Client: The target is a helix-hairpin-helix DNA-binding motif class 1 domain-containing protein from Pseudoalteromonas: MHIKRMLLITSLLFFTHSYAAEKAPSLLTPKSQPDNIEHIRVINVNSAHLEELAALPGIGKKKAQAIIDYRIKHGNFFDLTSLSQVKGIGQGILGKLEGKVAF

My starting minibinder is: SEEEERERLRERAYRRIKLMFRSFKRLIRRYRGKRLTLVRVRNLRSLLKNMKSQMKLYVELGGDRREARKFKRKYRKLKRKYKRVVRRYERQN

Predicted starting complex, target first:
């Protein structure tokens, strides 16, 4: 019986499975939200295009290009501290990026 | 040459694995006295995923098996720490 499959699709996003801490699947379900789903939009600095990076606080077109150039030459970033290797990205900018970037 | 490039990439993977272990431990210490946010927890999870990927790449590029076993042991310890972070996050939220 797969009527339950239809109900899951119409009222919920598919869970990422019960494989781990399970917090992530619960946060992806809009079922019990008070009529609104909030997708926290973060920018993945390892795959983002120039315009997406330039939209980050404290990151303009020049710094966005520097991020791209750095990741091509040196490999992917893995935390905020590794972003500081890019010229012009210091602690002030890193503070503004907290909560807005993914790796 | 291809062999020189392979060795360069292997060495890079090795260094990045070590940096990622250090970074994870630093973040855990930094968060010890702070509120856990979803973004912070997700970035720790992503860091573990990236560690595992780099460890796999290191082996694929002919990395030393003894070093790979050491990495795997350290990774499992960090994964246990991550599980504790998730439980703490759930209690706070």
């Amino acid at each position: 019986m797969h009527i339950k499959r239809m109900l899951l699709i119409t009222s919920l996003l598919f869970f990422t499975h019960s494989y781990a801490a399970e917090k992530a699947p619960s946060l992806l379900t809009p079922k019990s939200q008070p009529d609104n789903i909030e997708h926290i939009r973060v920018i993945n600095v390892n795959s983002a295009h120039l315009e997406e990076l330039a939209a980050l606080p404290g990151i303009g077109k020049k710094k966005a290009q520097a991020i791209i150039d750095y990741r091509i030459k040196h490999g992917n970033f893995f935390d905020l501290t590794s972003l500081s290797q890019v010229k012009g990205i210091g602690q002030g900018i890193l503070g503004k990026l907290e909560g807005k970037v993914a790796f | 040459s291809e062999e020189e490039e392979r060795e360069r990439l292997r060495e890079r993977a090795y260094r990045r694995i070590k940096l990622m272990f250090r970074s994870f431990k630093r973040l855990i210490r930094r968060y010890r006295g702070k509120r856990l946010t979803l973004v912070r927890v997700r970035n720790l999870r992503s860091l573990l995923k990236n560690m595992k990927s780099q460890m796999k790449l290191y082996v694929e590029l002919g990395g030393d098996r003894r070093e790979a076993r050491k990495f795997k042991r350290k990774y499992r310890k960090l994964k246990r720490k991550y599980k504790r972070v998730v439980r703490r996050y759930e209690r706070q939220n």

How does it sit?

Consultant: Every structure and outcome here is computed rather than measured. The binder's Leu19, Met20 and Ser23 in helix 1 and Leu47 in helix 2 gather around target Phe78. Binder Arg16, Asn43 and Ser46 hydrogen-bond to the target's backbone, and Arg40 forms a salt bridge with target Glu98. This is our template until a candidate improves on it.

Client: What does Ser23Asn + Asn43Tyr + Leu47Lys do?

Consultant: Predicted affinity falls, and no reliable pose emerges. Charged lysine may suit target Phe78 less than leucine, and tyrosine may forfeit Asn43's bond to target Val101.

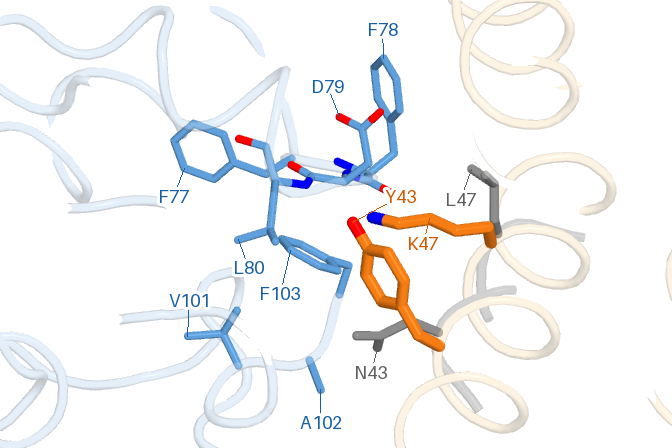
Asn43Tyr and Leu47Lys overlaid on the template near target Phe78 and Phe103, with old side chains gray, new ones orange and target residues blue. In every panel, a dashed line is a polar contact in that particular model; a bond that most other predictions lack is treated as absent in the text.

Client: Arg16Tyr + Met20Leu + Leu47Ala?

Consultant: The calculation disfavors it. Its placement is uncertain, but it alters side chains covering target Phe78 and removes the arginine bonded to target Asn76.

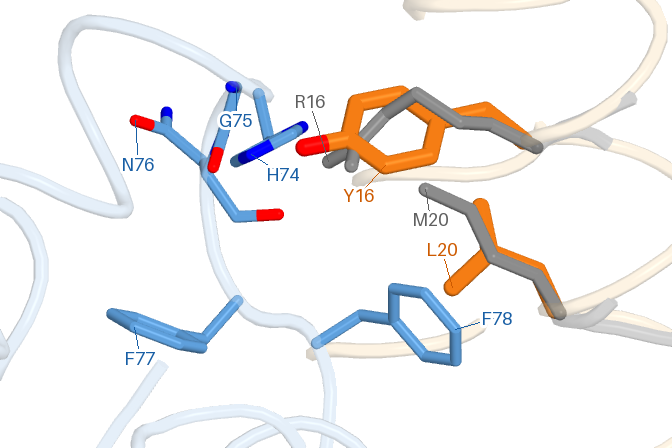
Arg16Tyr and Met20Leu overlaid near target Asn76 and Phe78.

Client: Ser23Ala + Val39Ser + Arg45His?

Consultant: Computed binding goes down, with no dependable pose. Alanine cannot keep serine's hydrogen bond to target Asp79, and shrinking Val39 may loosen packing against target Gly99.

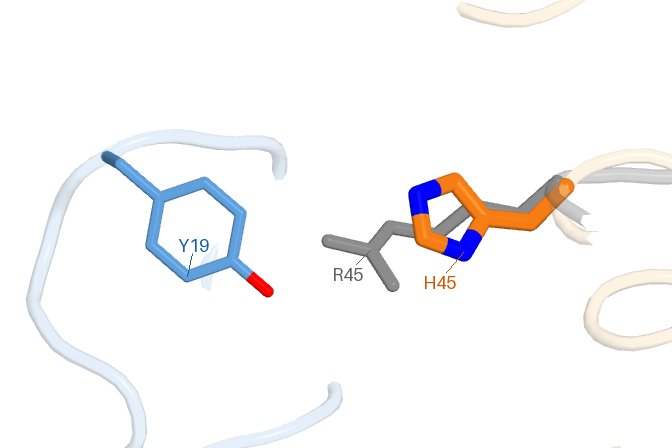
Arg45His overlaid near target Tyr19.

Client: Leu38Tyr?

Consultant: Predicted affinity rises sharply, making this the template. In helix 2, leucine only grazes target Leu27; tyrosine, in a shifted pose, lies against target Pro30, Gln33, Pro34 and Ile37. Aromatic rings stack well on prolines, a plausible explanation. Binder Arg45 and Leu48 also gain contact with target Leu27.

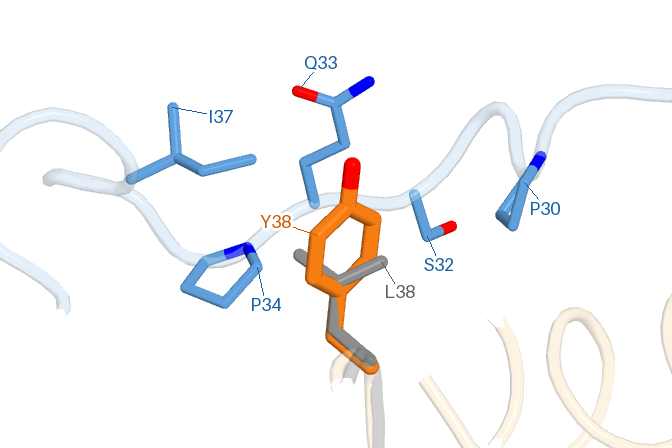
Leu38Tyr beside target Pro30, Gln33, Pro34 and Ile37.

Client: Leu19Tyr + Tyr38His + Glu90Ala?

Consultant: This is expected to reduce affinity greatly. The pose is unresolved, though the smaller histidine may cover the prolines poorly, and alanine in helix 3 cannot reproduce Glu90's hydrogen bonds to target Lys31 and Ser32.

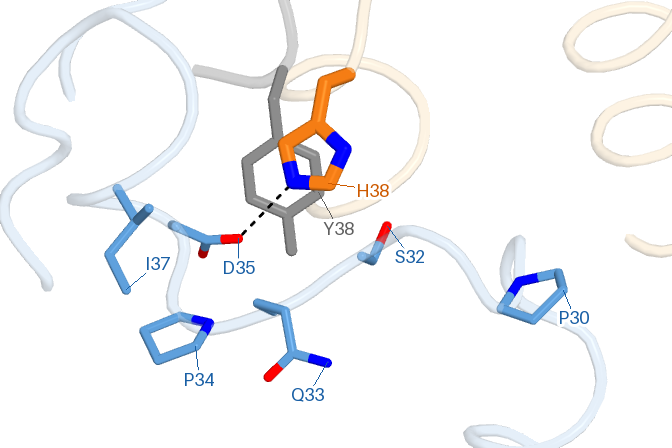
Tyr38His near target Pro30 and Pro34.

Client: What about Arg40Ser?

Consultant: Computed binding drops. This helix 2 position loses its salt bridge to target Glu98, presumably because serine is short and uncharged. Binder Arg45 also loses its bond to the backbone of target Leu27.

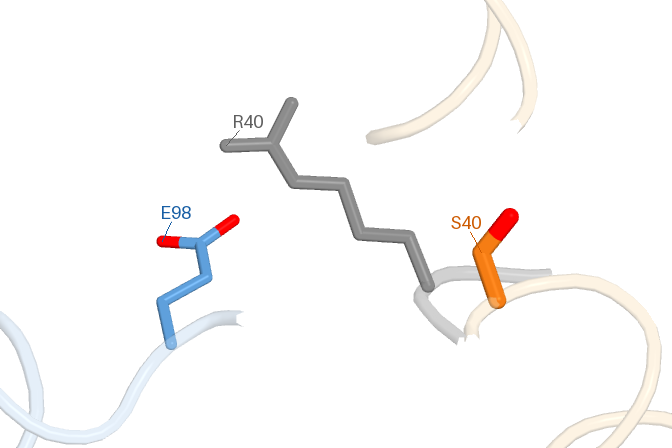
Arg40Ser opposite target Glu98.

Client: And Arg45Lys?

Consultant: Predicted affinity is about level, so the template stays. Lysine preserves this helix 2 position's packing against target Leu27 and hydrogen bond to target Thr29. Arginine's bond to the target backbone disappears, apparently at little cost.

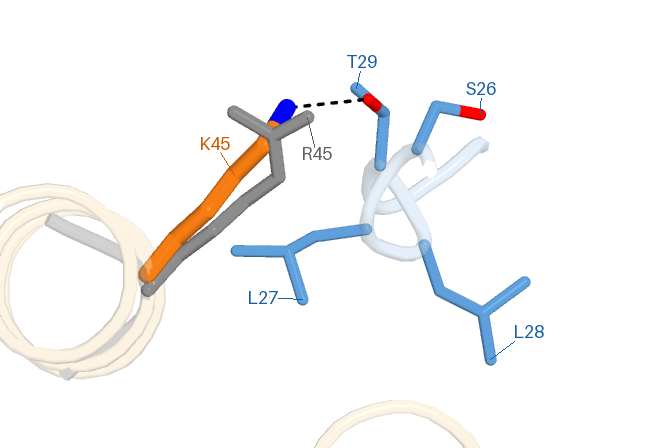
Arg45Lys beside target Leu27 and Thr29.

Client: Ser23Ala + Ser46Asn + Lys49Arg?

Consultant: It is strongly disfavored by the calculation and cannot be placed reliably. The template's serines bond to target Asp79 and Phe103, so replacing them may loosen the hold of helices 1 and 2.

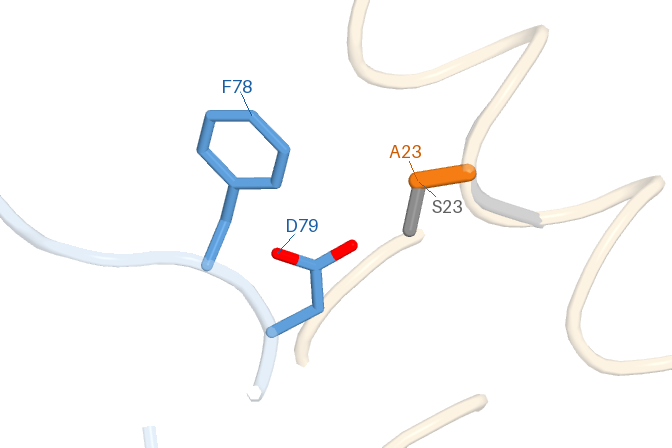
Ser23Ala overlaid near target Phe78 and Asp79.

Client: How does Arg16Gln fare?

Consultant: Predicted affinity falls steeply. From helix 1, glutamine bonds to the target backbone at His74 instead of Asn76, and binder Asn43 loses its bond to target Val101. Arginine's reach and charge may keep the wider interface aligned.

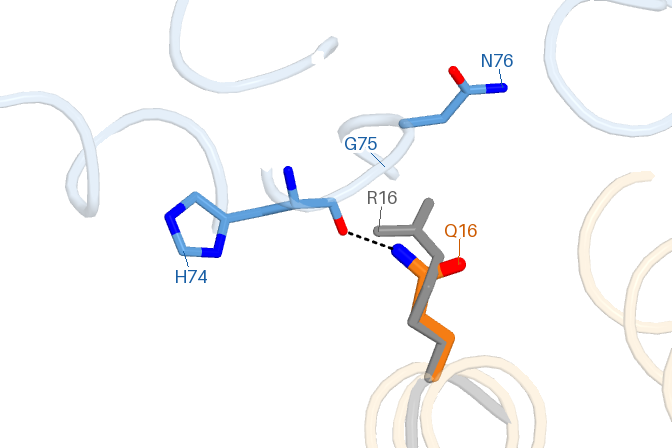
Arg16Gln beside target His74 and Asn76.

Client: Arg16Tyr + Arg26Phe + Val41Pro?

Consultant: That is predicted to diminish binding severely, leaving no trustworthy pose. Arg16 is lost again, and proline may distort helix 2 where valine meets target Pro30.

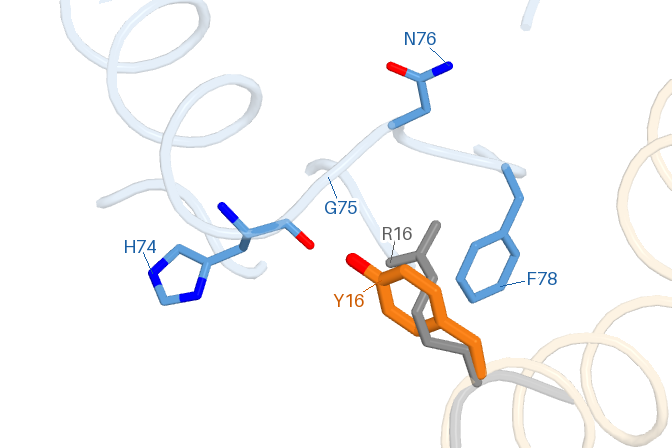
Arg16Tyr overlaid near target His74 and Asn76.

Client: Leu19Lys + Arg40Lys + Lys49Glu?

Consultant: Computed binding goes down. Binder position 19 still grazes target Phe78, and 49 still rests against target Leu27. Lys40, however, loses the bridge to target Glu98, suggesting that positive charge alone is insufficient there.

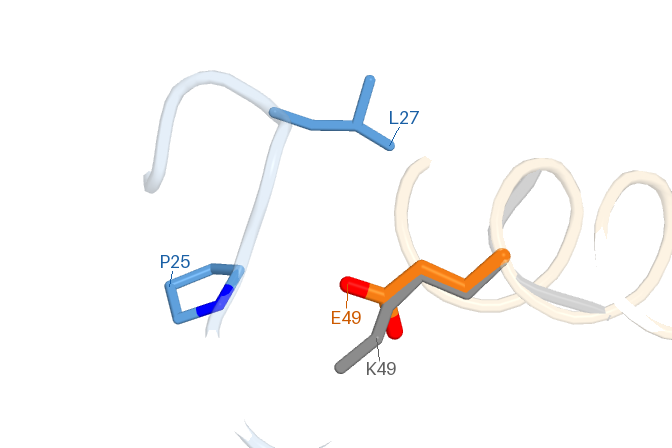
Lys49Glu near target Pro25 and Leu27.

Client: Ser23Arg + Lys49Phe + Asn93Thr?

Consultant: Predicted affinity plunges, and the pose is uncertain. Arginine may crowd serine's place beside target Phe78 and Asp79, though the effects of the replacements cannot be separated.

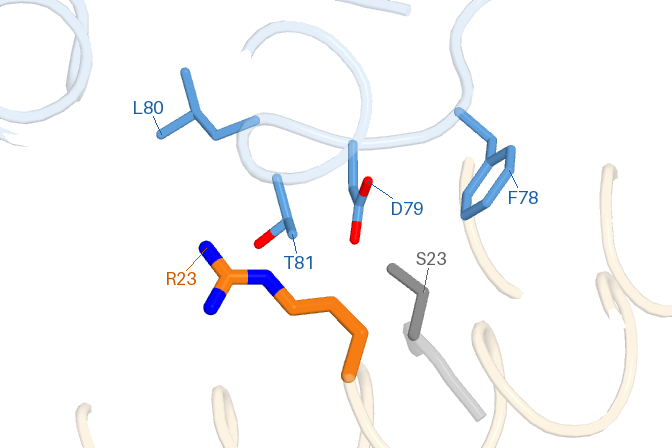
Ser23Arg near target Phe78 and Asp79.

Client: Val39Leu + Ser53Glu + Glu90Asp?

Consultant: The calculation favors this candidate, and all three replacements enter the template. In helix 2, the larger Leu39 keeps valine's contacts with target Val42 and Gly99 and extends to Val101 and Ala102, a largely nonpolar patch. Asp90 keeps a bond to target Lys31 but releases target Ser32, which binder Asn93 picks up. Position 53 has no stable partner either way. Binder Arg42 and Asn43 also gain bonds to the backbone of target Phe103. Fuller packing may explain the gain, but no replacement is isolated.

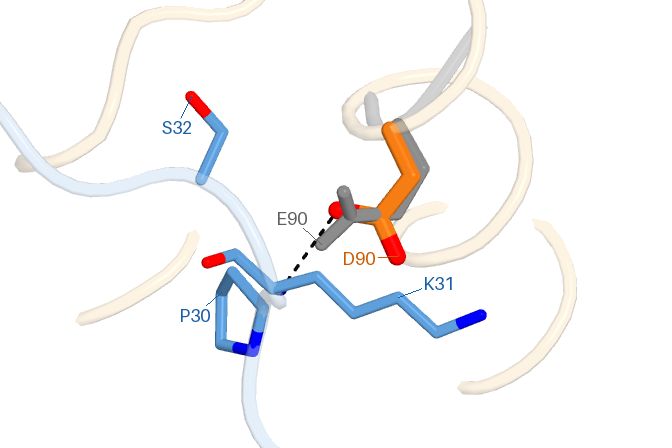
Glu90Asp beside target Pro30, Lys31 and Ser32.

Client: Asn50Gln?

Consultant: It is expected to enhance affinity and becomes the template. In helix 2, asparagine scarcely reaches target Phe77 and Phe78. Glutamine bonds to the backbone of the first and lies against the second, so its extra methylene seems to supply the missing reach.

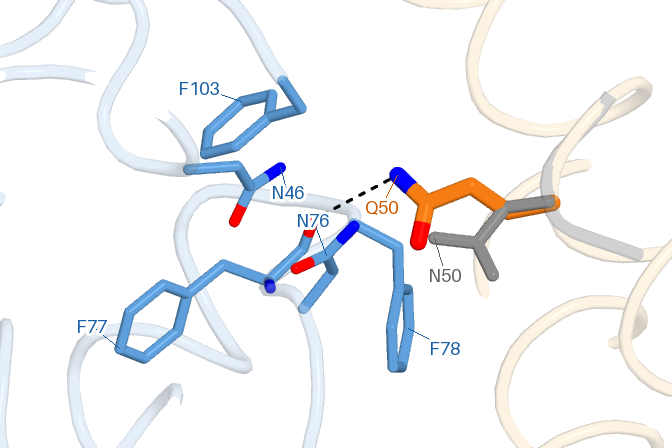
Asn50Gln beside target Phe77 and Phe78.

Client: Arg22Lys + Lys49Arg + Asn93Gln?

Consultant: Computed binding is essentially unchanged, and the template stands. Position 22 stays unengaged, while contacts from 49 to target Leu27 and from 93 to target Ser32 fade, suggesting they are dispensable.

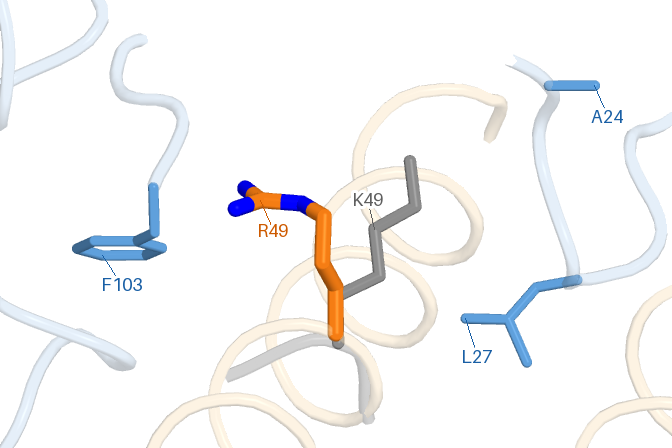
Lys49Arg near target Leu27 and Phe103.

Client: Met20Ile + Asn43Gly + Asn93Leu?

Consultant: The calculation heavily disfavors it and finds no reliable pose. Glycine lacks the side-chain amide that bonds to target Val101 and Phe103 and may destabilize helix 2; branched isoleucine may fit target Phe78 poorly.

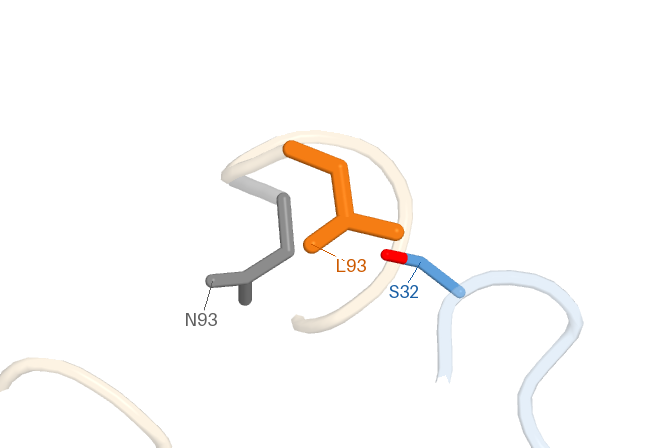
Asn93Leu overlaid near target Ser32.

Client: Ser23Arg + Arg40Phe + Arg45Lys?

Consultant: Predicted affinity falls sharply. Arg23 gains a salt bridge to target Asp79, but binder Arg26 loses its own, and Phe40 cannot pair with target Glu98. Those losses probably matter more than Arg45Lys, which is neutral alone on an earlier template.

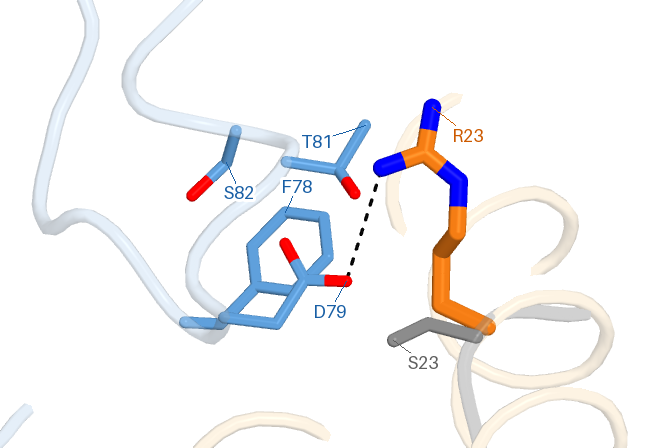
Ser23Arg beside target Phe78, Asp79 and Thr81.

Client: Arg16Leu + Ser23Lys + Arg45Met?

Consultant: Computed binding goes far down, with placement unclear. Leucine cannot make Arg16's bonds to target His74 and Asn76, and lysine may be too long for serine's site.

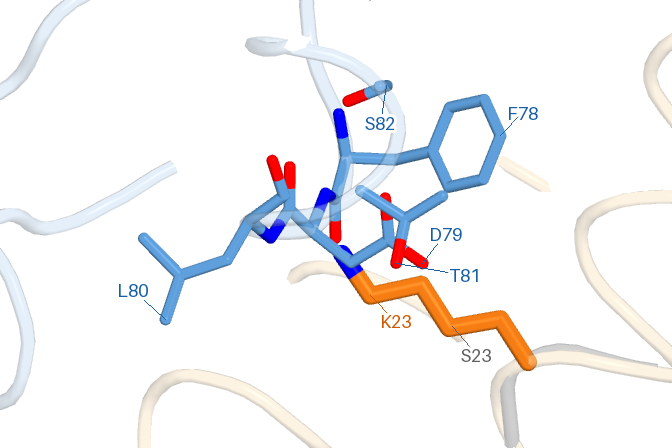
Ser23Lys overlaid near target Phe78 and Asp79.

Client: Which design is best overall?

Consultant: Leu38Tyr + Val39Leu + Asn50Gln + Ser53Glu + Glu90Asp, with a confidently modelled interface and predicted affinity far above the start: SEEEERERLRERAYRRIKLMFRSFKRLIRRYRGKRLTYLRVRNLRSLLKQMKEQMKLYVELGGDRREARKFKRKYRKLKRKYKRVVRRYDRQN

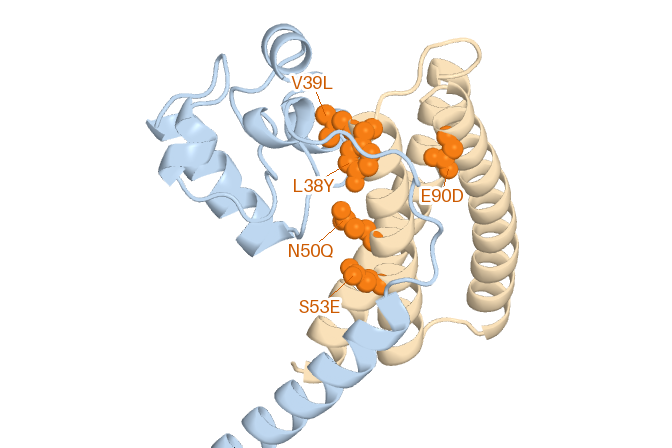
The final complex, with the target pale blue, the binder pale orange and replaced side chains as orange spheres.

Client: What does this target want from a binder?

Consultant: The predictions favor tyrosine at binder position 38 against the target's proline-bearing loop, glutamine at 50 reaching target Phe77 and Phe78, arginine at 16 for backbone bonds, and arginine at 40 opposite target Glu98. Single replacements support each.

Less directly, they favor leucine at binder position 39, nonpolar Met20 and Leu47 around target Phe78, and compact hydrogen-bonding side chains at 23, 43 and 46. They argue against shortening Arg16 or Arg40 and, more tentatively, against bulk at 23 and proline or glycine within helix 2.